Engineer: The target is the bacteriophage Gp15 family protein from Dielma fastidiosa.

Target sequence: MNILVDQFPSKVKIDGKDYGLNTDFRIGLKIMFAMQDDGLTMQEKMIVMLQLLYKEIPNDLEKAVEYAIAFLNCNEHGKEKAGISVTLFSWEKDAKYIYSAIRQSHGIDLDNEKIHWWKFMYMFLDLNPDCFFNRLVGVRDRKAKGKMDKADKEFYRQNKDIIDLPLKLSPEEKLKIEQFRKLLGKAGDESG

Starting minibinder sequence: MSEELKREGEELNAEFAELYARLKKAEGEEYKKVMEELNEFFGRWFEYKERVAEDEARERARQ

Co-folded model of the target and the binder:
């Protein structure tokens, strides 16, 4: 598949049958909200993903889960993607900054658009480097690495409530998130 | 993958189909009950996936 030649996918084929997907970017974001929700079990996150993404969930559950994860990752098979670490932003907390960054970078007002999840993700991965969202991510990254300079420390003091993310999870919560990330970051060799 | 694991996967798919059919019709208390059953089901499904992964690792080690 080549995204310059082929239209973005709207269904998956499993065992010879086509299953429709809800491809609007808001559906993808609702799934991502669930993934970042520390109040949900891994099982609840799985149920949310399948119910929201599929118009009718396939009976072949292994392929349904595999293809859902692949679709949400834009069919990228790497364990890590180049770009912003998921620990450096919150889809829910940073929503207005992401909305503004998309508008600034691409001239798109998301409020009245019906946009395929992949198109939204590609816009999100290509934001102006000087937008406010990227400034927040940059300060968070340097803070996590112990590399904040004087300007960063001043900006942090003035914007602590915006910059701080809920990163203090119980050991159990951290384990649950890691288990789910393993499923999302599926990179296994399927050859025997 | 062993035939036993393949058969187990098929049985899990059938169980899921039944739970999903009930979920689509469920309201109120039945919805809560089905969601609890689905939660337990996915716990078992994750354990099944771990056993599949271990079986695949064993096959790679034989090469």
């Amino acid at each position: 598949m080549n995204i310059l030649v082929d239209q973005f996918p709207s269904k998956v084929k499993i065992d010879g049958k086509d299953y429709g997907l809800n491809t609007d970017f808001r559906i993808g974001l609702k799934i991502m909200f669930a993934m970042q929700d520390d109040g949900l079990t891994m099982q609840e996150k799985m149920i949310v993903m399948l119910q929201l993404l599929y118009k009718e969930i396939p009976n072949d559950l292994e392929k349904a889960v595999e293809y859902a994860i692949a679709f949400l990752n834009c069919n990228e098979h790497g364990k890590e993607k180049a770009g912003i670490s998921v620990t450096l932003f919150s889809w829910e907390k940073d929503a207005k900054y992401i909305y503004s960054a998309i508008r600034q970078s691409h001239g798109i007002d998301l409020d009245n658009e019906k946009i395929h999840w992949w198109k939204f993700m590609y816009m999100f991965l290509d934001l102006n480097p000087d937008c406010f969202f990227n400034r927040l991510v940059g300060v968070r990254d340097r803070k996590a690495k112990g590399k904040m300079d004087k300007a960063d420390k001043e900006f942090y003091r003035q914007n602590k409530d915006i910059i701080d993310l809920p990163l203090k999870l119980s050991p159990e919560e951290k384990l649950k998130i890691e288990q789910f990330r393993k499923l999302l970051g599926k990179a296994g060799d399927e050859s025997g | 993958m062993s035939e036993e694991l393949k058969r187990e996967g098929e049985e899990l798919n059938a169980e899921f189909a039944e739970l999903y059919a009930r979920l689509k019709k469920a309201e109120g208390e039945e919805y809560k009950k089905v969601m609890e059953e689905l939660n337990e089901f996915f716990g078992r499904w994750f354990e099944y996936k771990e056993r599949v992964a271990e079986d695949e690792a064993r096959e790679r080690a034989r090469q």

All structures and binding effects here are computed by a model, not measured.

In the first trial, what does Ala17→Asp do to the binder?

Analyst: Computed binding goes down sharply. Ala17, on the binder's first helix, only grazes target Asn59, and with aspartate there the binder has no reliable placement. A larger, charged side chain may be hard to accommodate beside that target loop. The starting design remains the current lead.

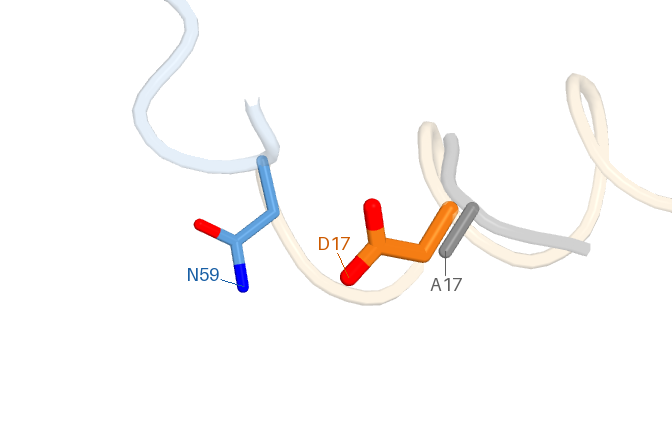
Binder Ala17→Asp beside target Asn59, with the old side chain in gray, the new one in orange and the target in blue. Dashes in these pictures mark polar contacts in a single prediction; the discussion ignores those that don't recur across predictions.

Engineer: What about Lys24→Ile, further along that helix?

Analyst: It scores far below the current lead. Binder Lys24 forms a salt bridge with target Glu56, which isoleucine cannot do. The variant's pose is too uncertain to show whether the lost charge or the new branched side chain is responsible.

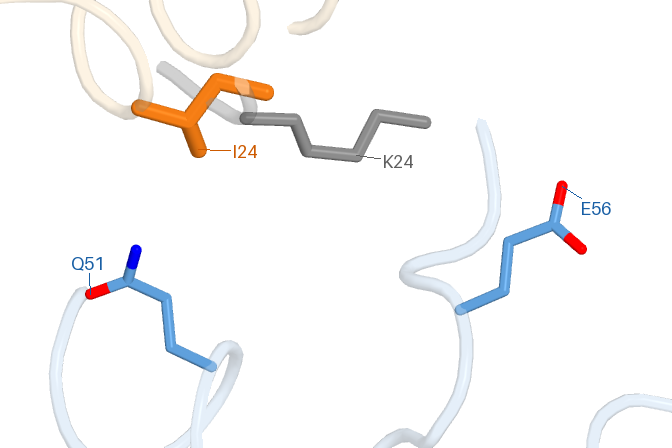
Binder Lys24→Ile with target Gln51 and Glu56.

Engineer: How does Phe42→Pro fare on the second helix?

Analyst: The modelled interface deteriorates severely. Binder Phe42 nestles among target Gln43, Met46, Ile47, Leu50 and Leu61, a largely hydrophobic patch. Proline removes the ring that covers it and may also distort the helix. No dependable complex emerges.

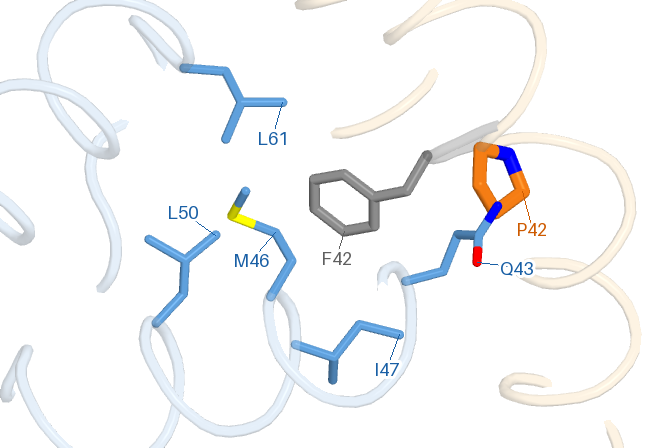
Binder Phe42→Pro, laid onto the earlier design's pose, with target Gln43, Met46, Ile47, Leu50 and Leu61.

Engineer: And the swap Tyr48→Lys?

Analyst: It is predicted to be harmful. Binder Tyr48 just brushes target Glu62, while lysine makes a salt bridge with it. Elsewhere, though, binder Asn39 loses its packing against target Gln43, and binder Phe46 loses target Leu183. The new charge pair apparently does not make up for what is given up.

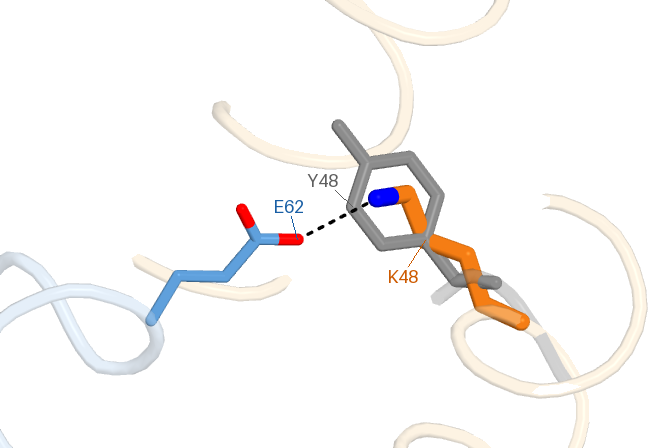
Binder Tyr48→Lys next to target Glu62.

Engineer: What happens with Phe46→Leu?

Analyst: Computed binding goes down a long way. Phe46, on the binder's second helix, lies against target Met42, Gln43, Met46 and Leu183, and the leucine variant cannot be placed with confidence. Leucine is also hydrophobic, so the ring's reach or flat shape probably matters too.

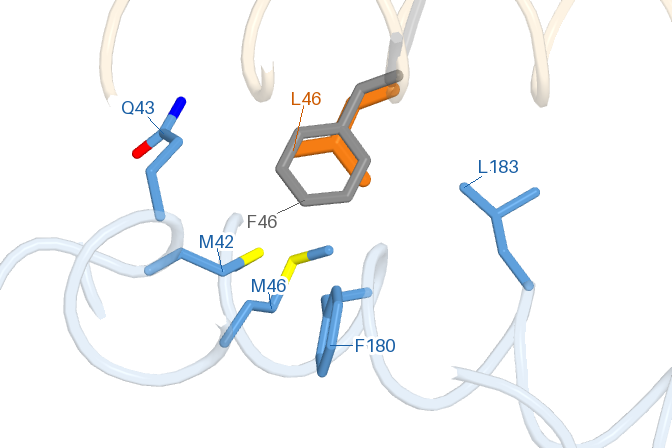
Binder Phe46→Leu among target Met42, Gln43, Met46, Phe180 and Leu183.

Engineer: And Phe46→His at the same position?

Analyst: That also scores far below the current lead, with no trustworthy pose. Histidine keeps a flat ring, but a smaller and more polar one, which is likely a poor partner for target Met42 and Met46.

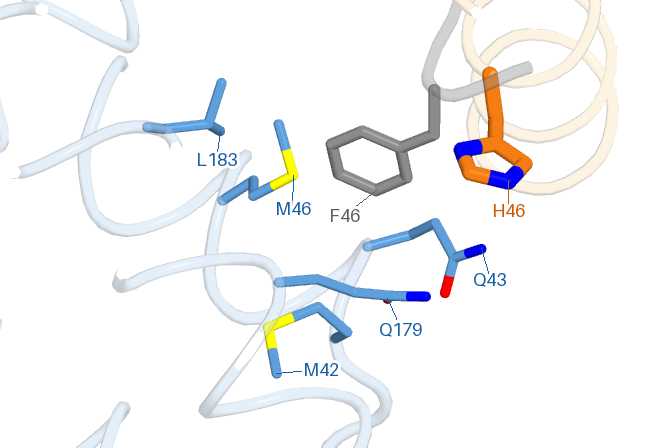
Binder Phe46→His with target Met42, Gln43, Met46, Gln179 and Leu183.

Engineer: What does the trial of Phe41→Gln show?

Analyst: The swap is predicted to be very harmful. Binder Phe41 rests on target Leu61, as do binder Phe16, Phe42 and Trp45. A polar amide would plausibly weaken this aromatic cluster around the leucine, although the variant's own contacts are too uncertain to read.

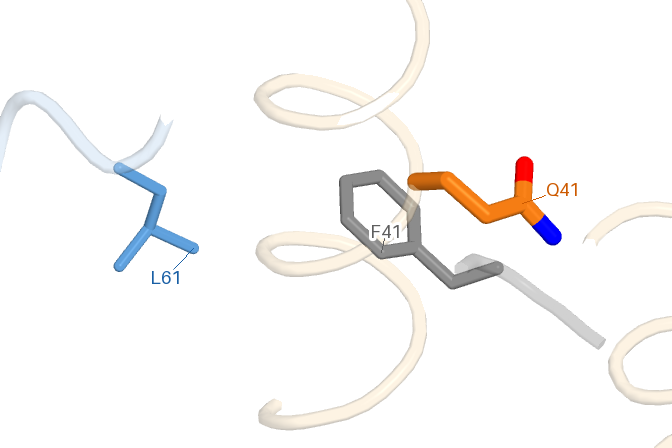
Binder Phe41→Gln beside target Leu61.

Engineer: How about Phe42→Ala?

Analyst: The modelled interface deteriorates badly, and the binder finds no convincing position. Alanine suits a helix, but its methyl group cannot span target Met46, Ile47, Leu50 and Leu61. Together with the proline result, this suggests that losing the ring is damaging even without a helix breaker.

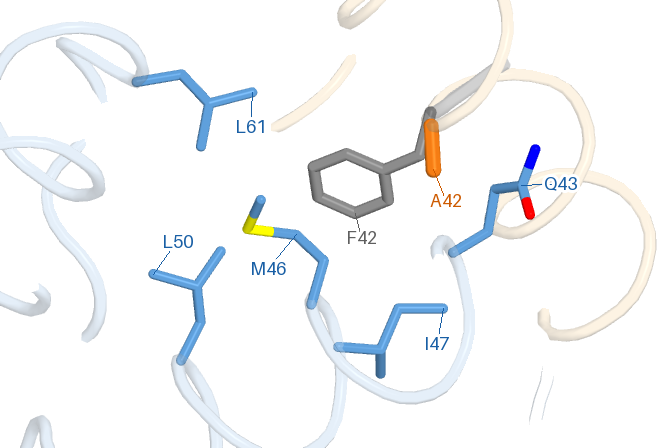
Binder Phe42→Ala, superimposed on the earlier design's pose, with target Gln43, Met46, Ile47, Leu50 and Leu61.

Engineer: Where does Phe46→Lys land?

Analyst: It scores far below the current lead. Lysine has length, but it brings a flexible chain and a positive charge to where the ring meets target Met42 and Met46. Burying a charge there would probably be costly, and no reliable bound structure is predicted.

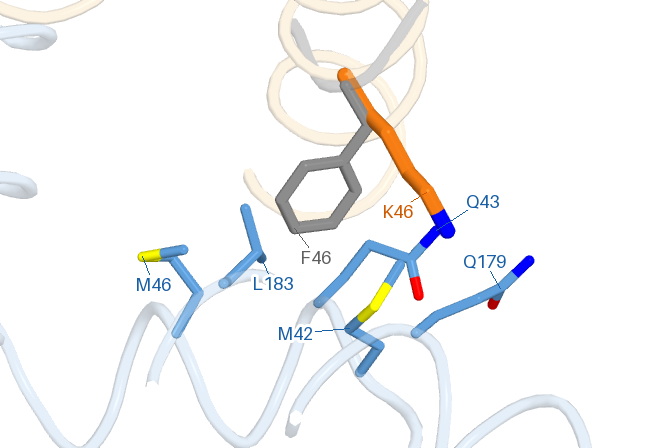
Binder Phe46→Lys, laid onto the earlier design's pose, with target Met42, Gln43, Met46, Gln179 and Leu183.

Engineer: What is the effect of Phe41→Tyr?

Analyst: Computed binding goes down steeply, and the binder's placement becomes uncertain. Tyrosine only adds a hydroxyl to the ring that contacts target Leu61. Since glutamine fares poorly too, this position may have little tolerance for polar groups, or it may need phenylalanine's exact shape.

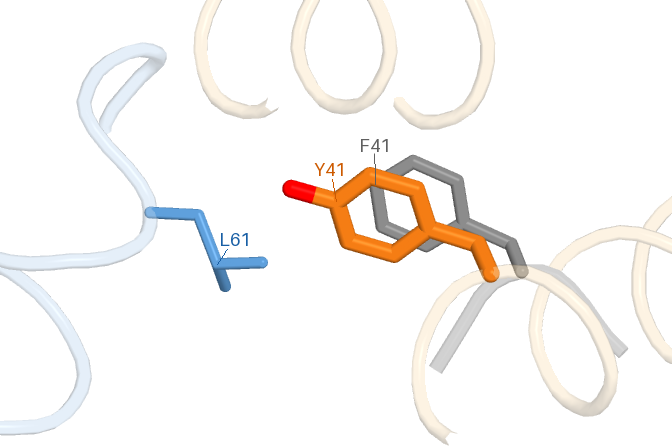
Binder Phe41→Tyr next to target Leu61.

Engineer: And Phe46→Tyr?

Analyst: It is predicted to be very harmful as well. The ring that lies on target Met42, Gln43 and Met46 is still present, yet there is no credible pose. The hydroxyl may lack room or a hydrogen-bond partner. The current lead is still the starting design.

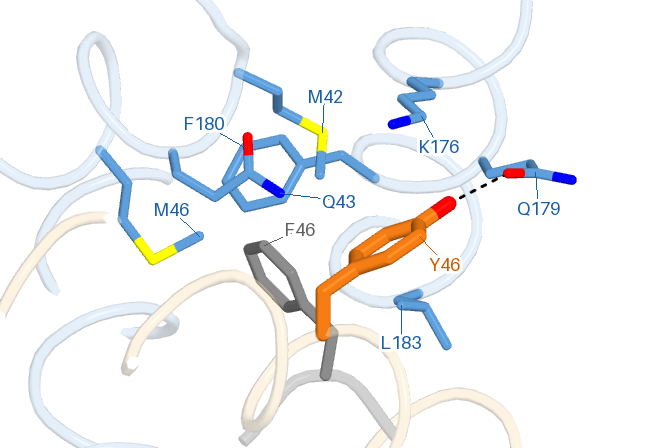
Binder Phe46→Tyr with target residues including Met42, Gln43, Met46 and Leu183.

Engineer: What comes of Glu47→Ala?

Analyst: The modelled interface improves. Neither glutamate nor alanine at this second-helix position keeps up any contact with the target, so the contacts do not explain the gain. Alanine may steady the helix, or shedding a negative charge may help near an acidic target surface, but both ideas are conjecture. The swap is carried forward in the current lead.

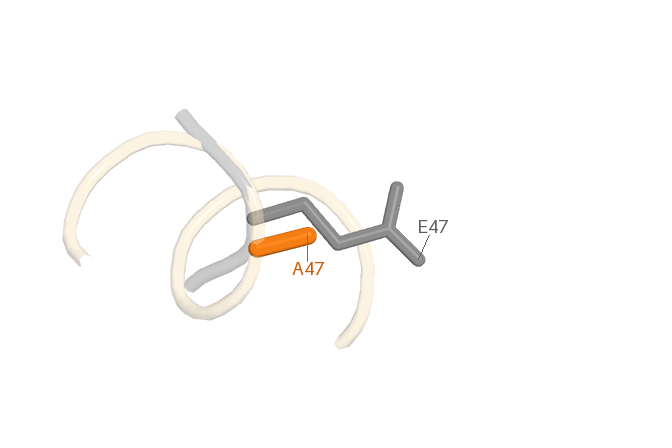
Binder Glu47→Ala, with no target residue near enough to be drawn.

Engineer: With Ala47 in the binder, what does Tyr20→Asn do?

Analyst: Computed binding goes up. Tyr20, on the binder's first helix, sits against target Ile57 and hydrogen-bonds to its backbone. Asparagine keeps both interactions and adds a hydrogen bond to target Asn59.

Its neighbours adjust too. Binder Asn13 trades packing against target Asn59 for a hydrogen bond to that residue's backbone, binder Phe16 now leans on the same Asn59, and binder Lys24 gains packing with target Glu56. The shorter amide, able to donate and accept hydrogen bonds, seems to let the helix fit this loop more closely. The current lead now carries Glu47→Ala and Tyr20→Asn.

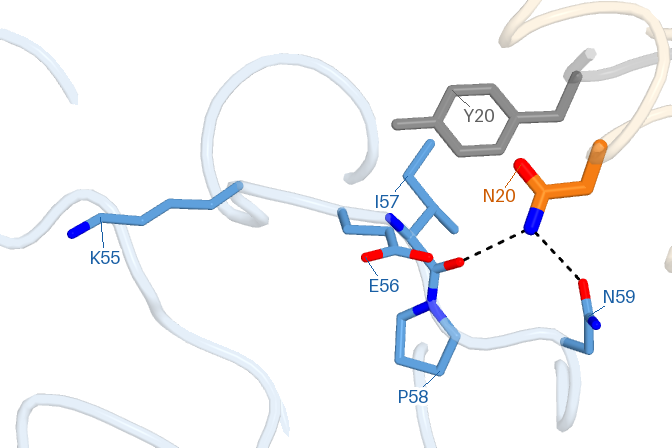
Binder Tyr20→Asn alongside target Lys55, Glu56, Ile57, Pro58 and Asn59.

Engineer: How does Asn39→Leu compare with that design?

Analyst: It scores about level. In the current lead, Asn39 on the binder's second helix only skims target Thr41, Gln43, Glu44 and Ile47. Leucine settles against the last three, but binder Met35 loses target Gln51 and binder Phe42 loses target Leu50. The gains and losses may cancel, and the swap is not kept.

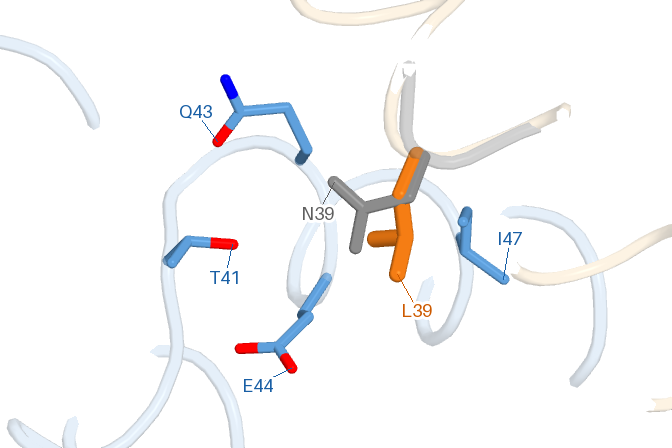
Binder Asn39→Leu with target Thr41, Gln43, Glu44 and Ile47.

Engineer: What about Phe46→Ser?

Analyst: The modelled interface deteriorates. The ring's packing against target Met42, Gln43 and Met46 shrinks to a faint touch on Met42, presumably because serine is too small and polar to cover them. Binder Trp45 picks up target Met46 without restoring the result. The drop is milder than for the earlier swaps here, but those begin from a different design, so serine is not necessarily the better substitute.

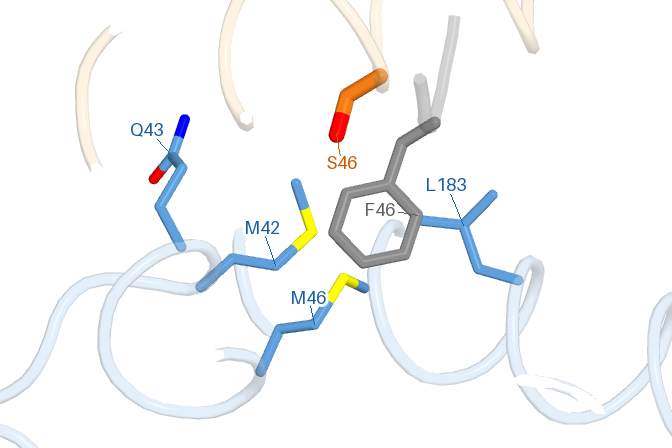
Binder Phe46→Ser with target Met42, Gln43, Met46 and Leu183.

Engineer: How does the trial of Lys24→Tyr turn out?

Analyst: It is predicted to be harmless, with no real gain, so lysine stays. Binder Lys24 has both packing and a salt bridge with target Glu56, whereas tyrosine makes no lasting target contact. The bridge therefore looks dispensable in the current lead. The large drop with isoleucine could reflect that particular side chain, or a starting design less able to absorb the loss.

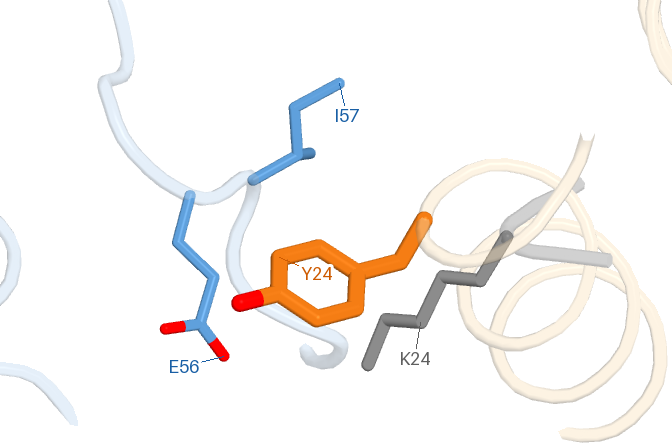
Binder Lys24→Tyr near target Glu56 and Ile57.

Engineer: And Gly43→Pro?

Analyst: Computed binding hardly moves. Gly43, on the binder's second helix, scarcely reaches target Gln43, while proline rests against it. Binder Leu38 gains contact with target Ile47, and binder Phe42 loses target Leu50. Proline often disrupts helices, but here it seems to be accommodated with some repacking. The current lead keeps glycine.

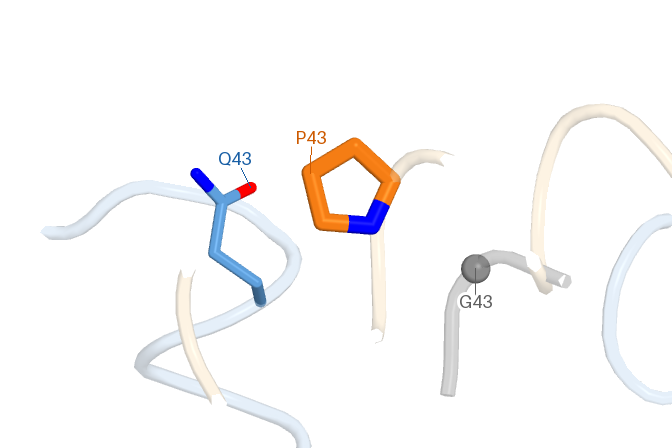
Binder Gly43→Pro beside target Gln43.

Engineer: What does Asn39→His give?

Analyst: The modelled interface is about as good as before. In place of asparagine's glancing contacts, histidine hydrogen-bonds to target Thr41 and lies against target Gln43 and Glu44, while binder Met35 again loses target Gln51. As with leucine, closer contact here appears to be offset nearby, and the swap is not carried forward.

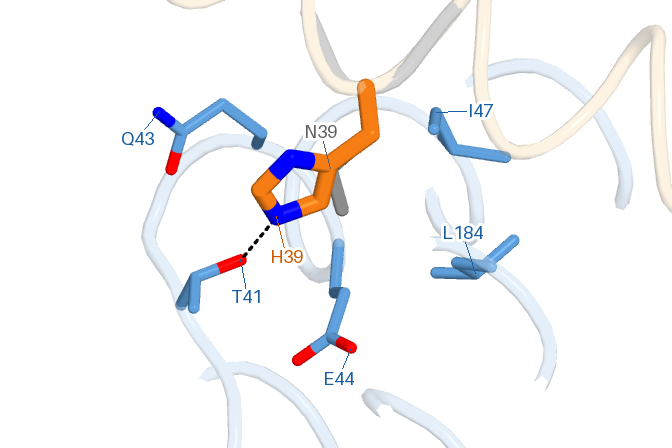
Binder Asn39→His, with the old binder laid onto the new pose, near target Thr41, Gln43, Glu44, Ile47 and Leu184.

Engineer: Which design is best overall?

Analyst: The one with Glu47→Ala and Tyr20→Asn. It scores far above the starting design, and its interface is predicted with confidence.

Final binder sequence: MSEELKREGEELNAEFAELNARLKKAEGEEYKKVMEELNEFFGRWFAYKERVAEDEARERARQ

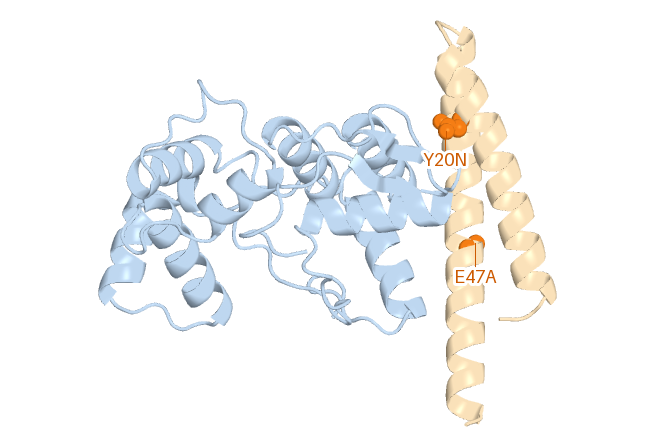
The whole final complex, with the target in pale blue, the binder in pale orange and the changed binder side chains, Asn20 and Ala47, as orange spheres.

Engineer: So what does this target want from a binder?

Analyst: The predictions favor a core of phenylalanines on the binder's second helix: Phe41 on target Leu61, Phe42 across target Met46, Ile47, Leu50 and Leu61, and Phe46 on target Met42, Gln43 and Met46. Around them, binder Met35 meets target Ile47 and Gln51, binder Trp45 covers target Leu61 and Val65, and binder Lys49 pairs with target Glu62, though no trial varies those three.

Along the target loop from Glu56 to Asn59, they favor compact side chains and hydrogen bonds: asparagine over tyrosine at binder position 20, and alanine over aspartate at 17. Binder Asn13 and Phe16, also unvaried, add backbone hydrogen bonds and packing. Away from the contacts, alanine is preferred to glutamate at binder position 47.

The changes to avoid are any tested replacement of the three core phenylalanines, even tyrosine, along with Ala17→Asp, Lys24→Ile and Tyr48→Lys. Extra contacts at binder positions 39 and 43 bring no predicted gain, so a new contact needs to be weighed against what the rest of the interface loses.